The target is a PAS domain-containing protein from Fusobacteriaceae.

Target sequence: METGFLDKNMLDFIKNILDIDLSKDLIFIKNNNFEYSYVNSVFCDMFNLKIEDVIGKKDKDIFKDKMAILTCQKSDIKAYDLNYLIHEEEIFSKKFRVLKVKINLGNKRDGLLCFAKLDKDNTI

Starting minibinder: MSKTEKIVKKIEELLEAIENGEDVDLEKSLKDFDDSEKQVILLLLSIGLMNSENISIKNKKKVVKKISKISPLIGALFNEYVEEEEEEEEQ

Co-folded model of the target and the binder:
Amino acid sequence: METGFLDKNMLDFIKNILDIDLSKDLIFIKNNNFEYSYVNSVFCDMFNLKIEDVIGKKDKDIFKDKMAILTCQKSDIKAYDLNYLIHEEEIFSKKFRVLKVKINLGNKRDGLLCFAKLDKDNTI
Amino acid sequence: MSKTEKIVKKIEELLEAIENGEDVDLEKSLKDFDDSEKQVILLLLSIGLMNSENISIKNKKKVVKKISKISPLIGALFNEYVEEEEEEEEQ
């Protein structure tokens, strides 16, 4: 059933996604085992990672900051429960506005498509 | 109608057309939207496409190819998953 595209939550999600810049913001996908299946170059550059070291891995396999790992895990679970999530996270002393949406990754497997934008855009 | 409501309506219109087997012209359908709006429409259309049980994998692949012509980045996000599902589809 694909009803509810006009509900209040989807309208709010669209307002936030309009601010995402696909070339400057973090974009990533996690599968239903919370393993990364896609990351963009901004993600890799920000965390000084190679894409081949990220794909197929979980947060605990690539990040050392236990608090950041726990924050991401909690928001991922919440996004699965709500189908989409808008919230702010602080990771490595940087504030992000994070958007997560549950998607079908094929063969009835669910996953999360995520976007993260640095919250403060005032420092030119 | 607000900017956001126009975007939602367009996405629903396109998904319904695709689910009905219509061959949609994405460039023509999106001509009145700016680049930012087009990106949002194509992104959310792709998500709705992937989540639909009423669109054949062949048509999902066809639409993703059309999306890729307008936004290669958005198309690339979804192309891999469409091909994986097609490979595993029965008959």

All structures and binding changes described here were predicted by computation, not observed in experiments.

## Design 1

In the binder's helix 5, p.Phe78Leu/p.Glu80Ala replaced a phenylalanine that grazed target Ile103 and Leu113 and a glutamate with no steady partner. The modelled interface deteriorated, and the starting design remained the current lead. No reliable pose emerged, leaving the cause unclear.

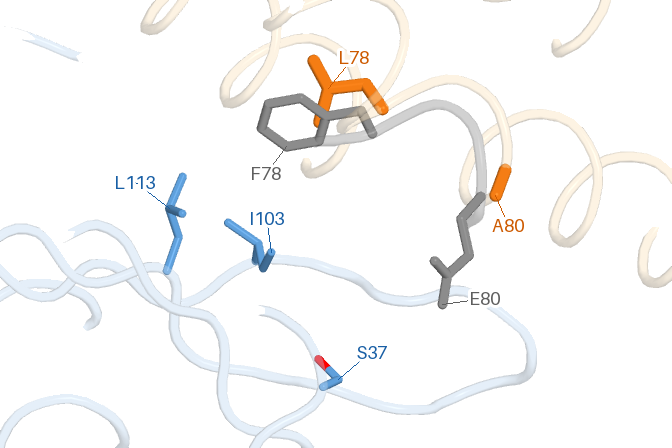
Binder p.Phe78Leu/p.Glu80Ala near target Ser37, Ile103 and Leu113, with old side chains gray, new ones orange and target residues blue. Here and below, any dashes link polar atoms that lie close in one sampled model; the description keeps to bonds found in a majority of the models.

## Design 2

The substitution p.Glu84Gln neutralized a helix 5 glutamate that formed a salt bridge with target Arg109. The score was essentially unchanged, and the substitution was not kept. Gln84 only brushed target Leu105, so the bridge probably contributed little.

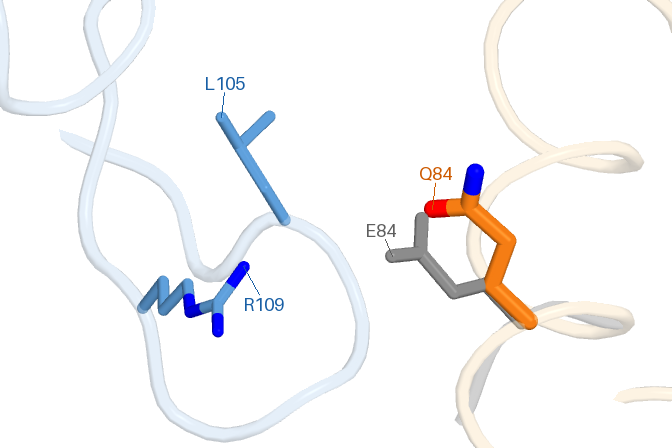
Binder p.Glu84Gln beside target Leu105 and Arg109.

## Design 3

Also in helix 5, p.Leu77Ile reshaped a side chain resting on target Tyr38. The modelled interface improved, making this the current lead. Ile77 kept Tyr38 and added target Ile27, while binder Phe78 settled on target Leu113 and binder Tyr81 gained a hydrogen bond to the backbone of target Ser37. Isoleucine's earlier branch point apparently suited these hydrophobic strands, outweighing the loss of the Arg109 salt bridge.

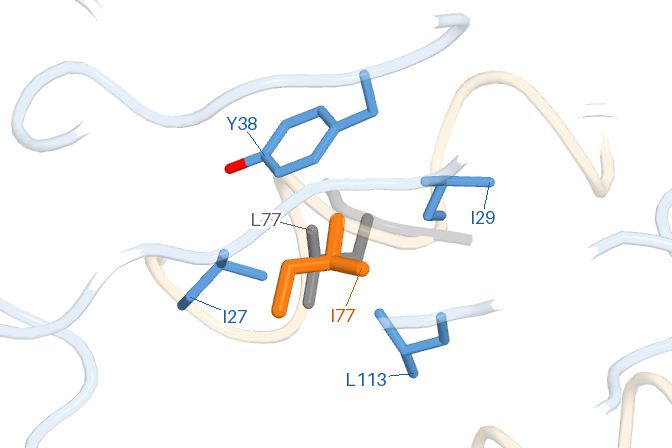
Binder p.Leu77Ile among target Ile27, Ile29, Tyr38 and Leu113.

## Design 4

In helix 3, p.Ser36Lys/p.Gly48Phe enlarged residues that lightly touched target Leu18 and Phe5, respectively. The pair was expected to enhance affinity and was carried forward. Lys36 lay against Leu18 and hydrogen-bonded to the backbone of target Leu18 and Ile20, while Phe48 covered target Phe5 and Met10. Lysine's reach and the ring's added nonpolar surface could each have helped.

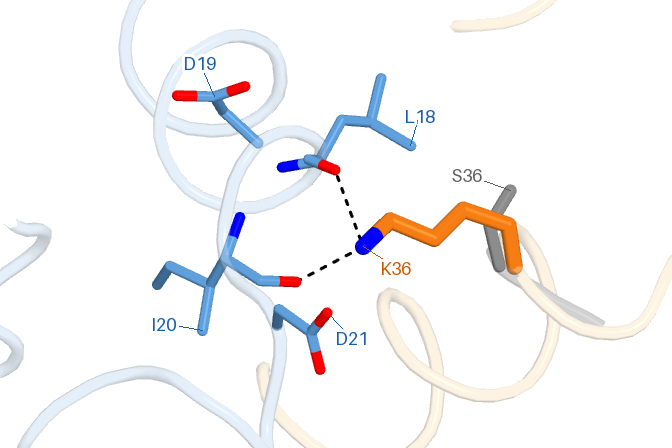
Binder p.Ser36Lys near target Leu18, Asp19, Ile20 and Asp21.

## Design 5

With p.Val40Phe/p.Leu73Trp, aromatics replaced a helix 3 valine on target Ile17 and Leu18 and a helix 5 leucine on target Leu22. The design was inferior by the score and was dropped. Phe40 added target Leu22 and Trp73 added target Ile27, but the pose shifted and binder Lys36 lost its backbone hydrogen bonds. The extra bulk may have displaced the binder.

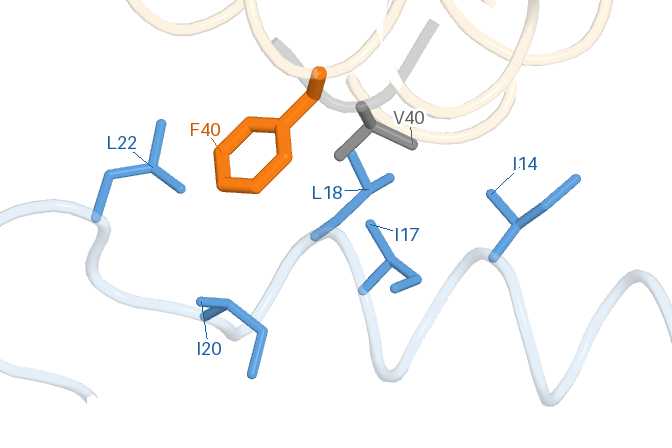
Binder p.Val40Phe among target Ile14, Ile17, Leu18, Ile20 and Leu22.

## Design 6

Next came p.Leu43Phe/p.Tyr81Lys. Leu43, in helix 3, had contacted target Ile17 and Phe115; Tyr81 had lain against target Ile29, Ser37 and Leu105 and hydrogen-bonded to Ser37. The modelled interface deteriorated sharply, so the current lead stood. Phe43 traded Ile17 for target Leu22 and Leu113, and Lys81 retained only Leu105. Losing tyrosine's combination of ring and hydroxyl was a plausible cause, though not an isolated one.

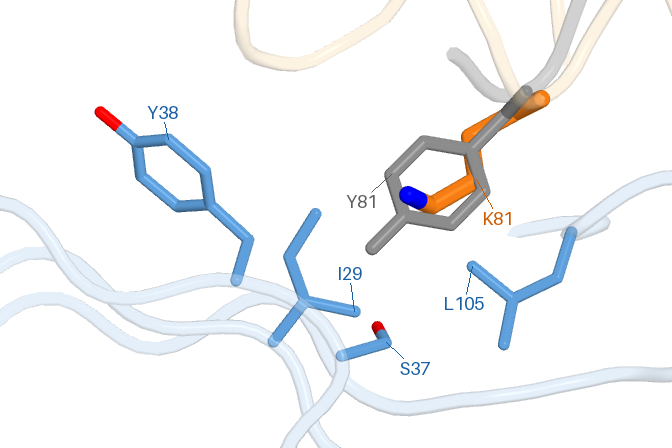
Binder p.Tyr81Lys near target Ile29, Ser37, Tyr38 and Leu105.

## Design 7

The pair p.Lys36Ser/p.Ile77Leu restored starting residues where lysine bonded to the backbone of target Leu18 and Ile20 and isoleucine met target Ile27 and Tyr38. This was expected to reduce affinity greatly and was set aside. Ser36 merely skimmed Leu18, Leu77 lost Ile27, and binder Tyr81 lost its bond to the target Ser37 backbone. Phe48 was still present and evidently could not compensate.

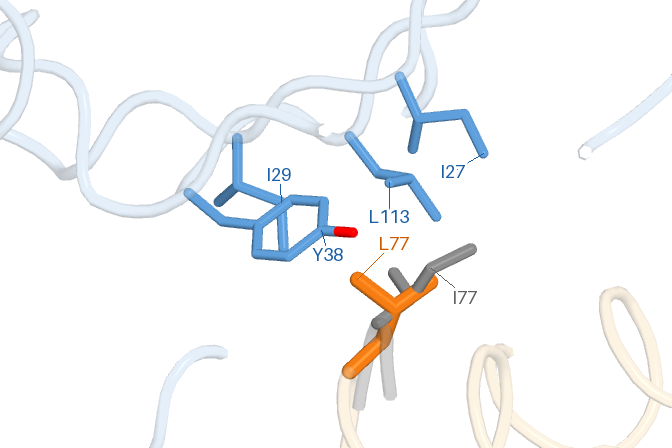
Binder p.Ile77Leu among target Ile27, Ile29, Tyr38 and Leu113.

## Design 8

In helix 3, p.Gln39Glu/p.Leu43Glu introduced negative charges. Gln39 had touched target Leu22 and hydrogen-bonded to the backbone of target Ile20, and Leu43 had sat on target Ile17 and Phe115. Far inferior by the score, the design was discarded. It had no dependable pose; burying a carboxylate at position 43 among nonpolar residues was the likelier problem.

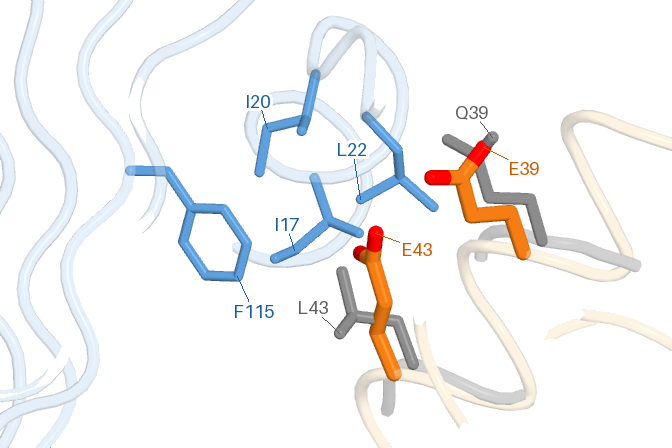
Binder p.Gln39Glu/p.Leu43Glu, overlaid on the earlier pose, near target Ile17, Ile20, Leu22 and Phe115.

## Design 9

The substitutions p.Leu43Ile/p.Ile47Arg altered helix 3 where Leu43 met target Ile17 and Phe115 and Ile47 met target Leu113. The modelled interface deteriorated severely, and neither was kept. The binder could not be placed with confidence. Arginine probably suited this hydrophobic surface poorly, although the new branching at 43 may also have mattered.

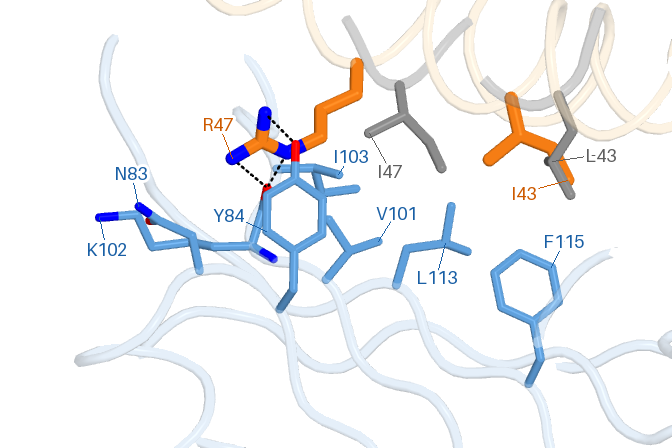
Binder p.Leu43Ile/p.Ile47Arg with target residues including Val101, Ile103, Leu113 and Phe115.

## Design 10

In helix 5, p.Ile77Lys/p.Phe78Tyr changed the residues facing target Ile27 and Tyr38, and target Leu113, respectively. They were expected to reduce affinity substantially and were dropped. The pose was again uncertain, but both added polar groups that would presumably be costly to bury against these strands.

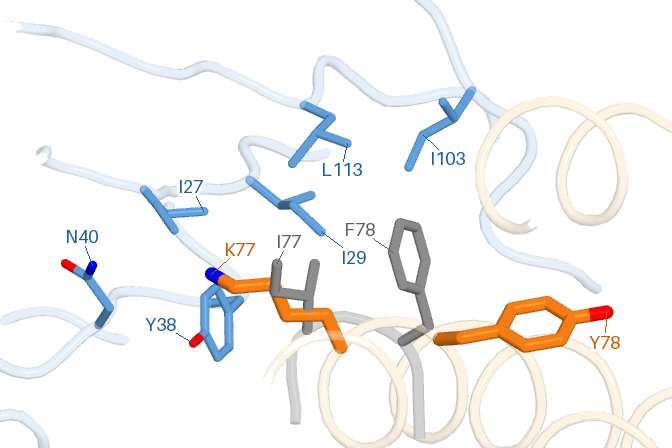
Binder p.Ile77Lys/p.Phe78Tyr, overlaid on the earlier pose, near target Ile27, Tyr38 and Leu113.

## Design 11

With p.Lys36Leu/p.Ala76Val, the lysine bonded to the backbone of target Leu18 and Ile20 was replaced, along with a helix 5 alanine grazing target Tyr38. The score placed this far below the current lead, which stayed. Val76 pressed against Tyr38, but Leu36 had no steady partner. Leucine lacks a side-chain hydrogen-bond donor, which probably cost more than valine added.

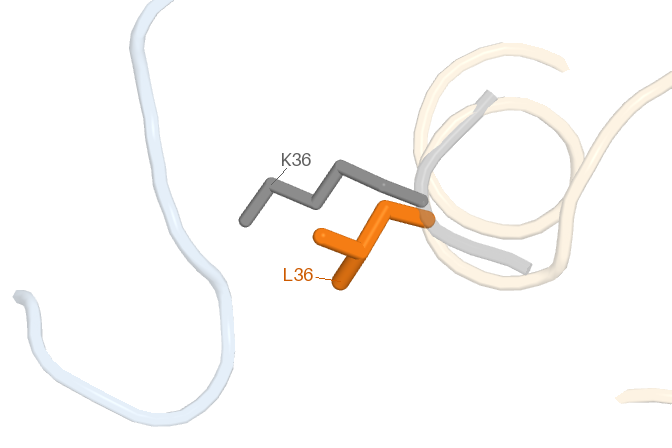
Binder p.Lys36Leu, with the old binder overlaid on the new pose and no target residue close enough to draw.

## Design 12

In helix 1, p.Val8Ala/p.Ile11Val shortened a valine that brushed target Ile14 and an isoleucine without steady target contact. The design was superior by the score and became the current lead. Both new residues met target Phe5, binder Thr4 gained target Lys15, and binder Glu5 gained target Leu6 and Leu11. Smaller side chains may have let the helices sit closer.

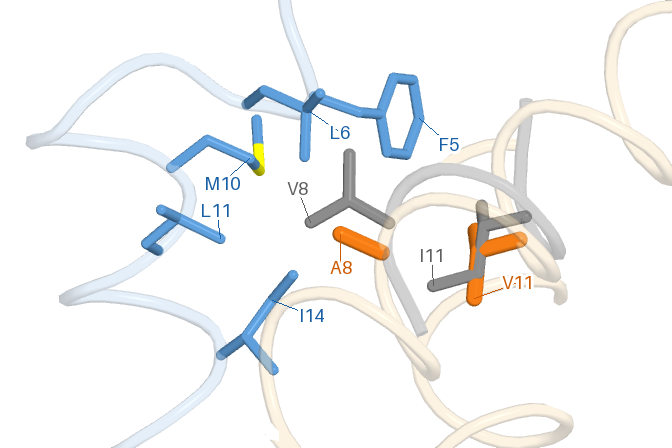
Binder p.Val8Ala/p.Ile11Val near target Phe5, Leu6, Met10, Leu11 and Ile14.

## Design 13

The pair p.Leu44Asn/p.Phe78Leu replaced a helix 3 leucine on target Phe13, Ile14 and Ile17 and the ring on target Leu113. A large deterioration of the modelled interface left the current lead in place. Asn44 kept only Ile17, Leu78 made no steady contact, and helix 1 lost contacts with target Phe5 and Leu6. Reduced hydrophobic coverage at either position could explain the result.

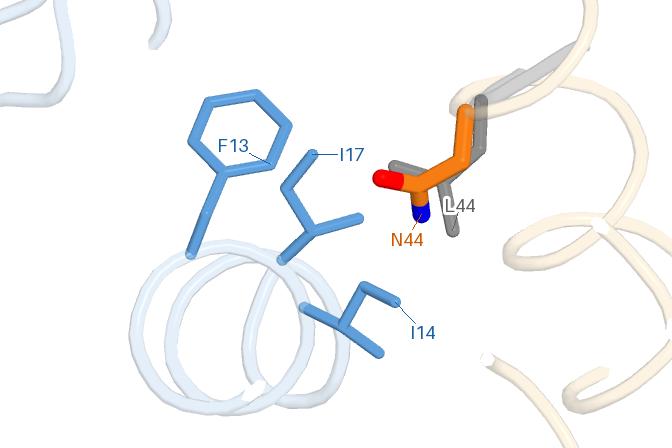
Binder p.Leu44Asn beside target Phe13, Ile14 and Ile17.

## Design 14

In helix 3, p.Ile47Leu/p.Met50Tyr changed an isoleucine on target Leu113 and a methionine skimming target Asn104. Expected to reduce affinity markedly, they were not retained. Leu47 only grazed its neighbours, Tyr50 reached target Leu105, and binder Tyr81 lost its bond to the target Ser37 backbone. Looser packing at 47 or crowding by the new ring may have been responsible.

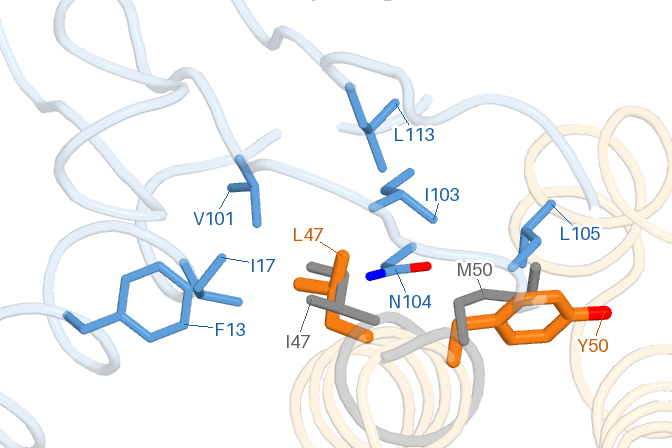
Binder p.Ile47Leu/p.Met50Tyr among target residues including Val101, Asn104, Leu105 and Leu113.

## Design 15

The substitutions p.Gln39Glu/p.Glu85Met altered a glutamine on target Leu22 and a helix 5 glutamate with no steady partner. The modelled interface improved, giving a new current lead. Glu39 kept Leu22, Met85 lay on target Leu105 and Gly106, and binder Glu88 formed a salt bridge with target Arg109. Methionine's flexible nonpolar chain plausibly extended the interface, though it was not tested alone. The tolerance of Glu39 here also pointed to Glu43 as the difficulty in design 8.

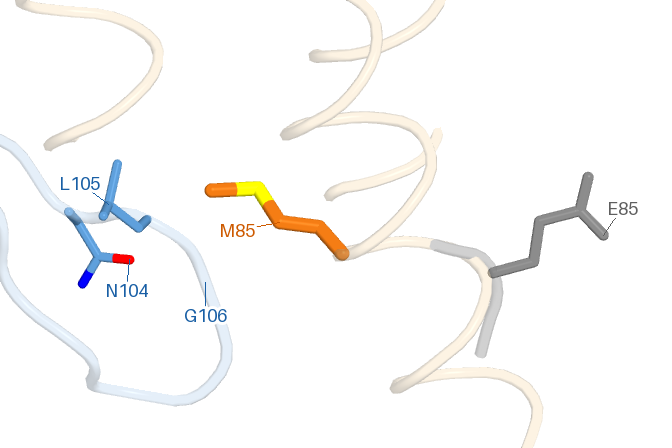
Binder p.Glu85Met near target Asn104, Leu105 and Gly106, with the old binder overlaid on the new pose.

## Design 16

With p.Lys36Glu/p.Tyr81Thr, the hydrogen-bond partners of the target Leu18 and Ile20 backbone and of target Ser37 were both replaced. The design proved far inferior by the score and was discarded. In a different pose, Glu36 brushed target Leu22, Ser23 and Ser41, while Thr81 bonded to the backbone of target Leu105 and touched Gly106. Removing anchors on both helices probably let the binder move.

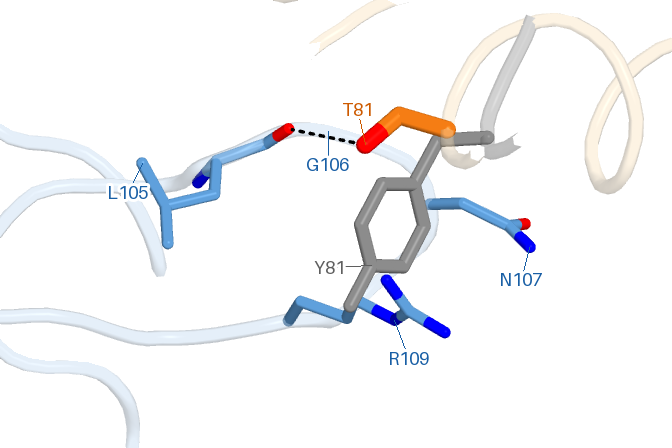
Binder p.Tyr81Thr near target Leu105, Gly106, Asn107 and Arg109, with the old binder overlaid on the new pose.

## Design 17

The substitution p.Glu39Phe put a ring where glutamate touched target Leu22. It was expected to reduce affinity considerably and was not kept. Phe39 still met Leu22, but binder Leu44 lost target Phe13 and Ile17, and binder Asn51 lost its bond to the backbone of target Lys102. The local contact did not explain the decline; the ring may have unsettled helix 3.

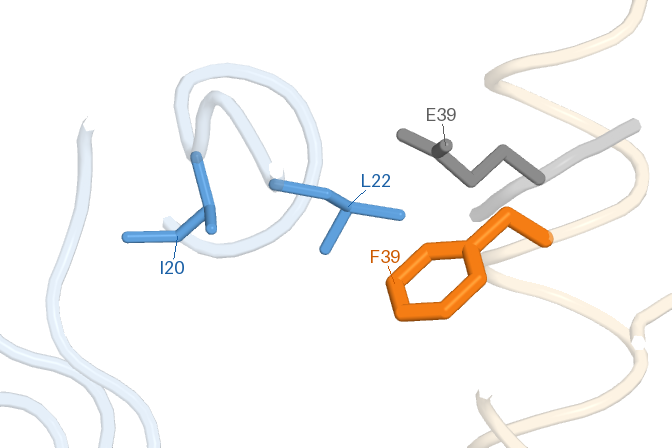
Binder p.Glu39Phe beside target Ile20 and Leu22.

## The final design

Design 15 was the best overall, carrying p.Val8Ala/p.Ile11Val/p.Ser36Lys/p.Gln39Glu/p.Gly48Phe/p.Leu77Ile/p.Glu85Met. It was far superior to the start by the score, and its interface was predicted with confidence.

Final sequence: MSKTEKIAKKVEELLEAIENGEDVDLEKSLKDFDDKEKEVILLLLSIFLMNSENISIKNKKKVVKKISKISPLIGAIFNEYVEEMEEEEEQ

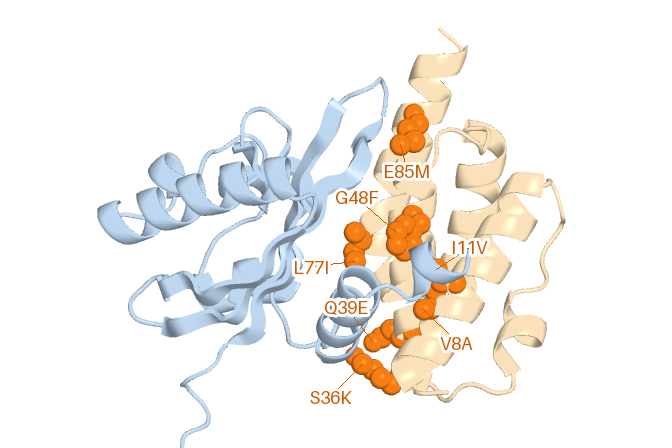
The final complex, with the target pale blue, the binder pale orange and side chains differing from the start as orange spheres.

## What the predictions favored

The predictions favored a hydrophobic core: binder Val40, Leu43, Leu44 and Ile47 against target Phe13, Ile14, Ile17, Leu18, Leu113 and Phe115, with binder Ile77 and Phe78 on target Ile27, Tyr38 and Leu113. Around it, they favored a long hydrogen-bond donor at binder position 36 for the target Leu18 and Ile20 backbone, and tyrosine at 81 for target Ser37 and its nonpolar neighbours. The best design also placed small residues at 8 and 11 and a ring at 48 against target Phe5, and methionine at 85 against target Leu105.

They disfavored charged or polar residues at binder positions 43, 44, 47, 77 and 78, shortening Phe78, replacing Lys36 or Tyr81, and aromatic bulk at 39 or at 40 and 73 together. The Glu84 salt bridge appeared dispensable. Only the substitutions at 39, 77 and 84 included tests in isolation, so the other preferences rested on paired changes and were less certain.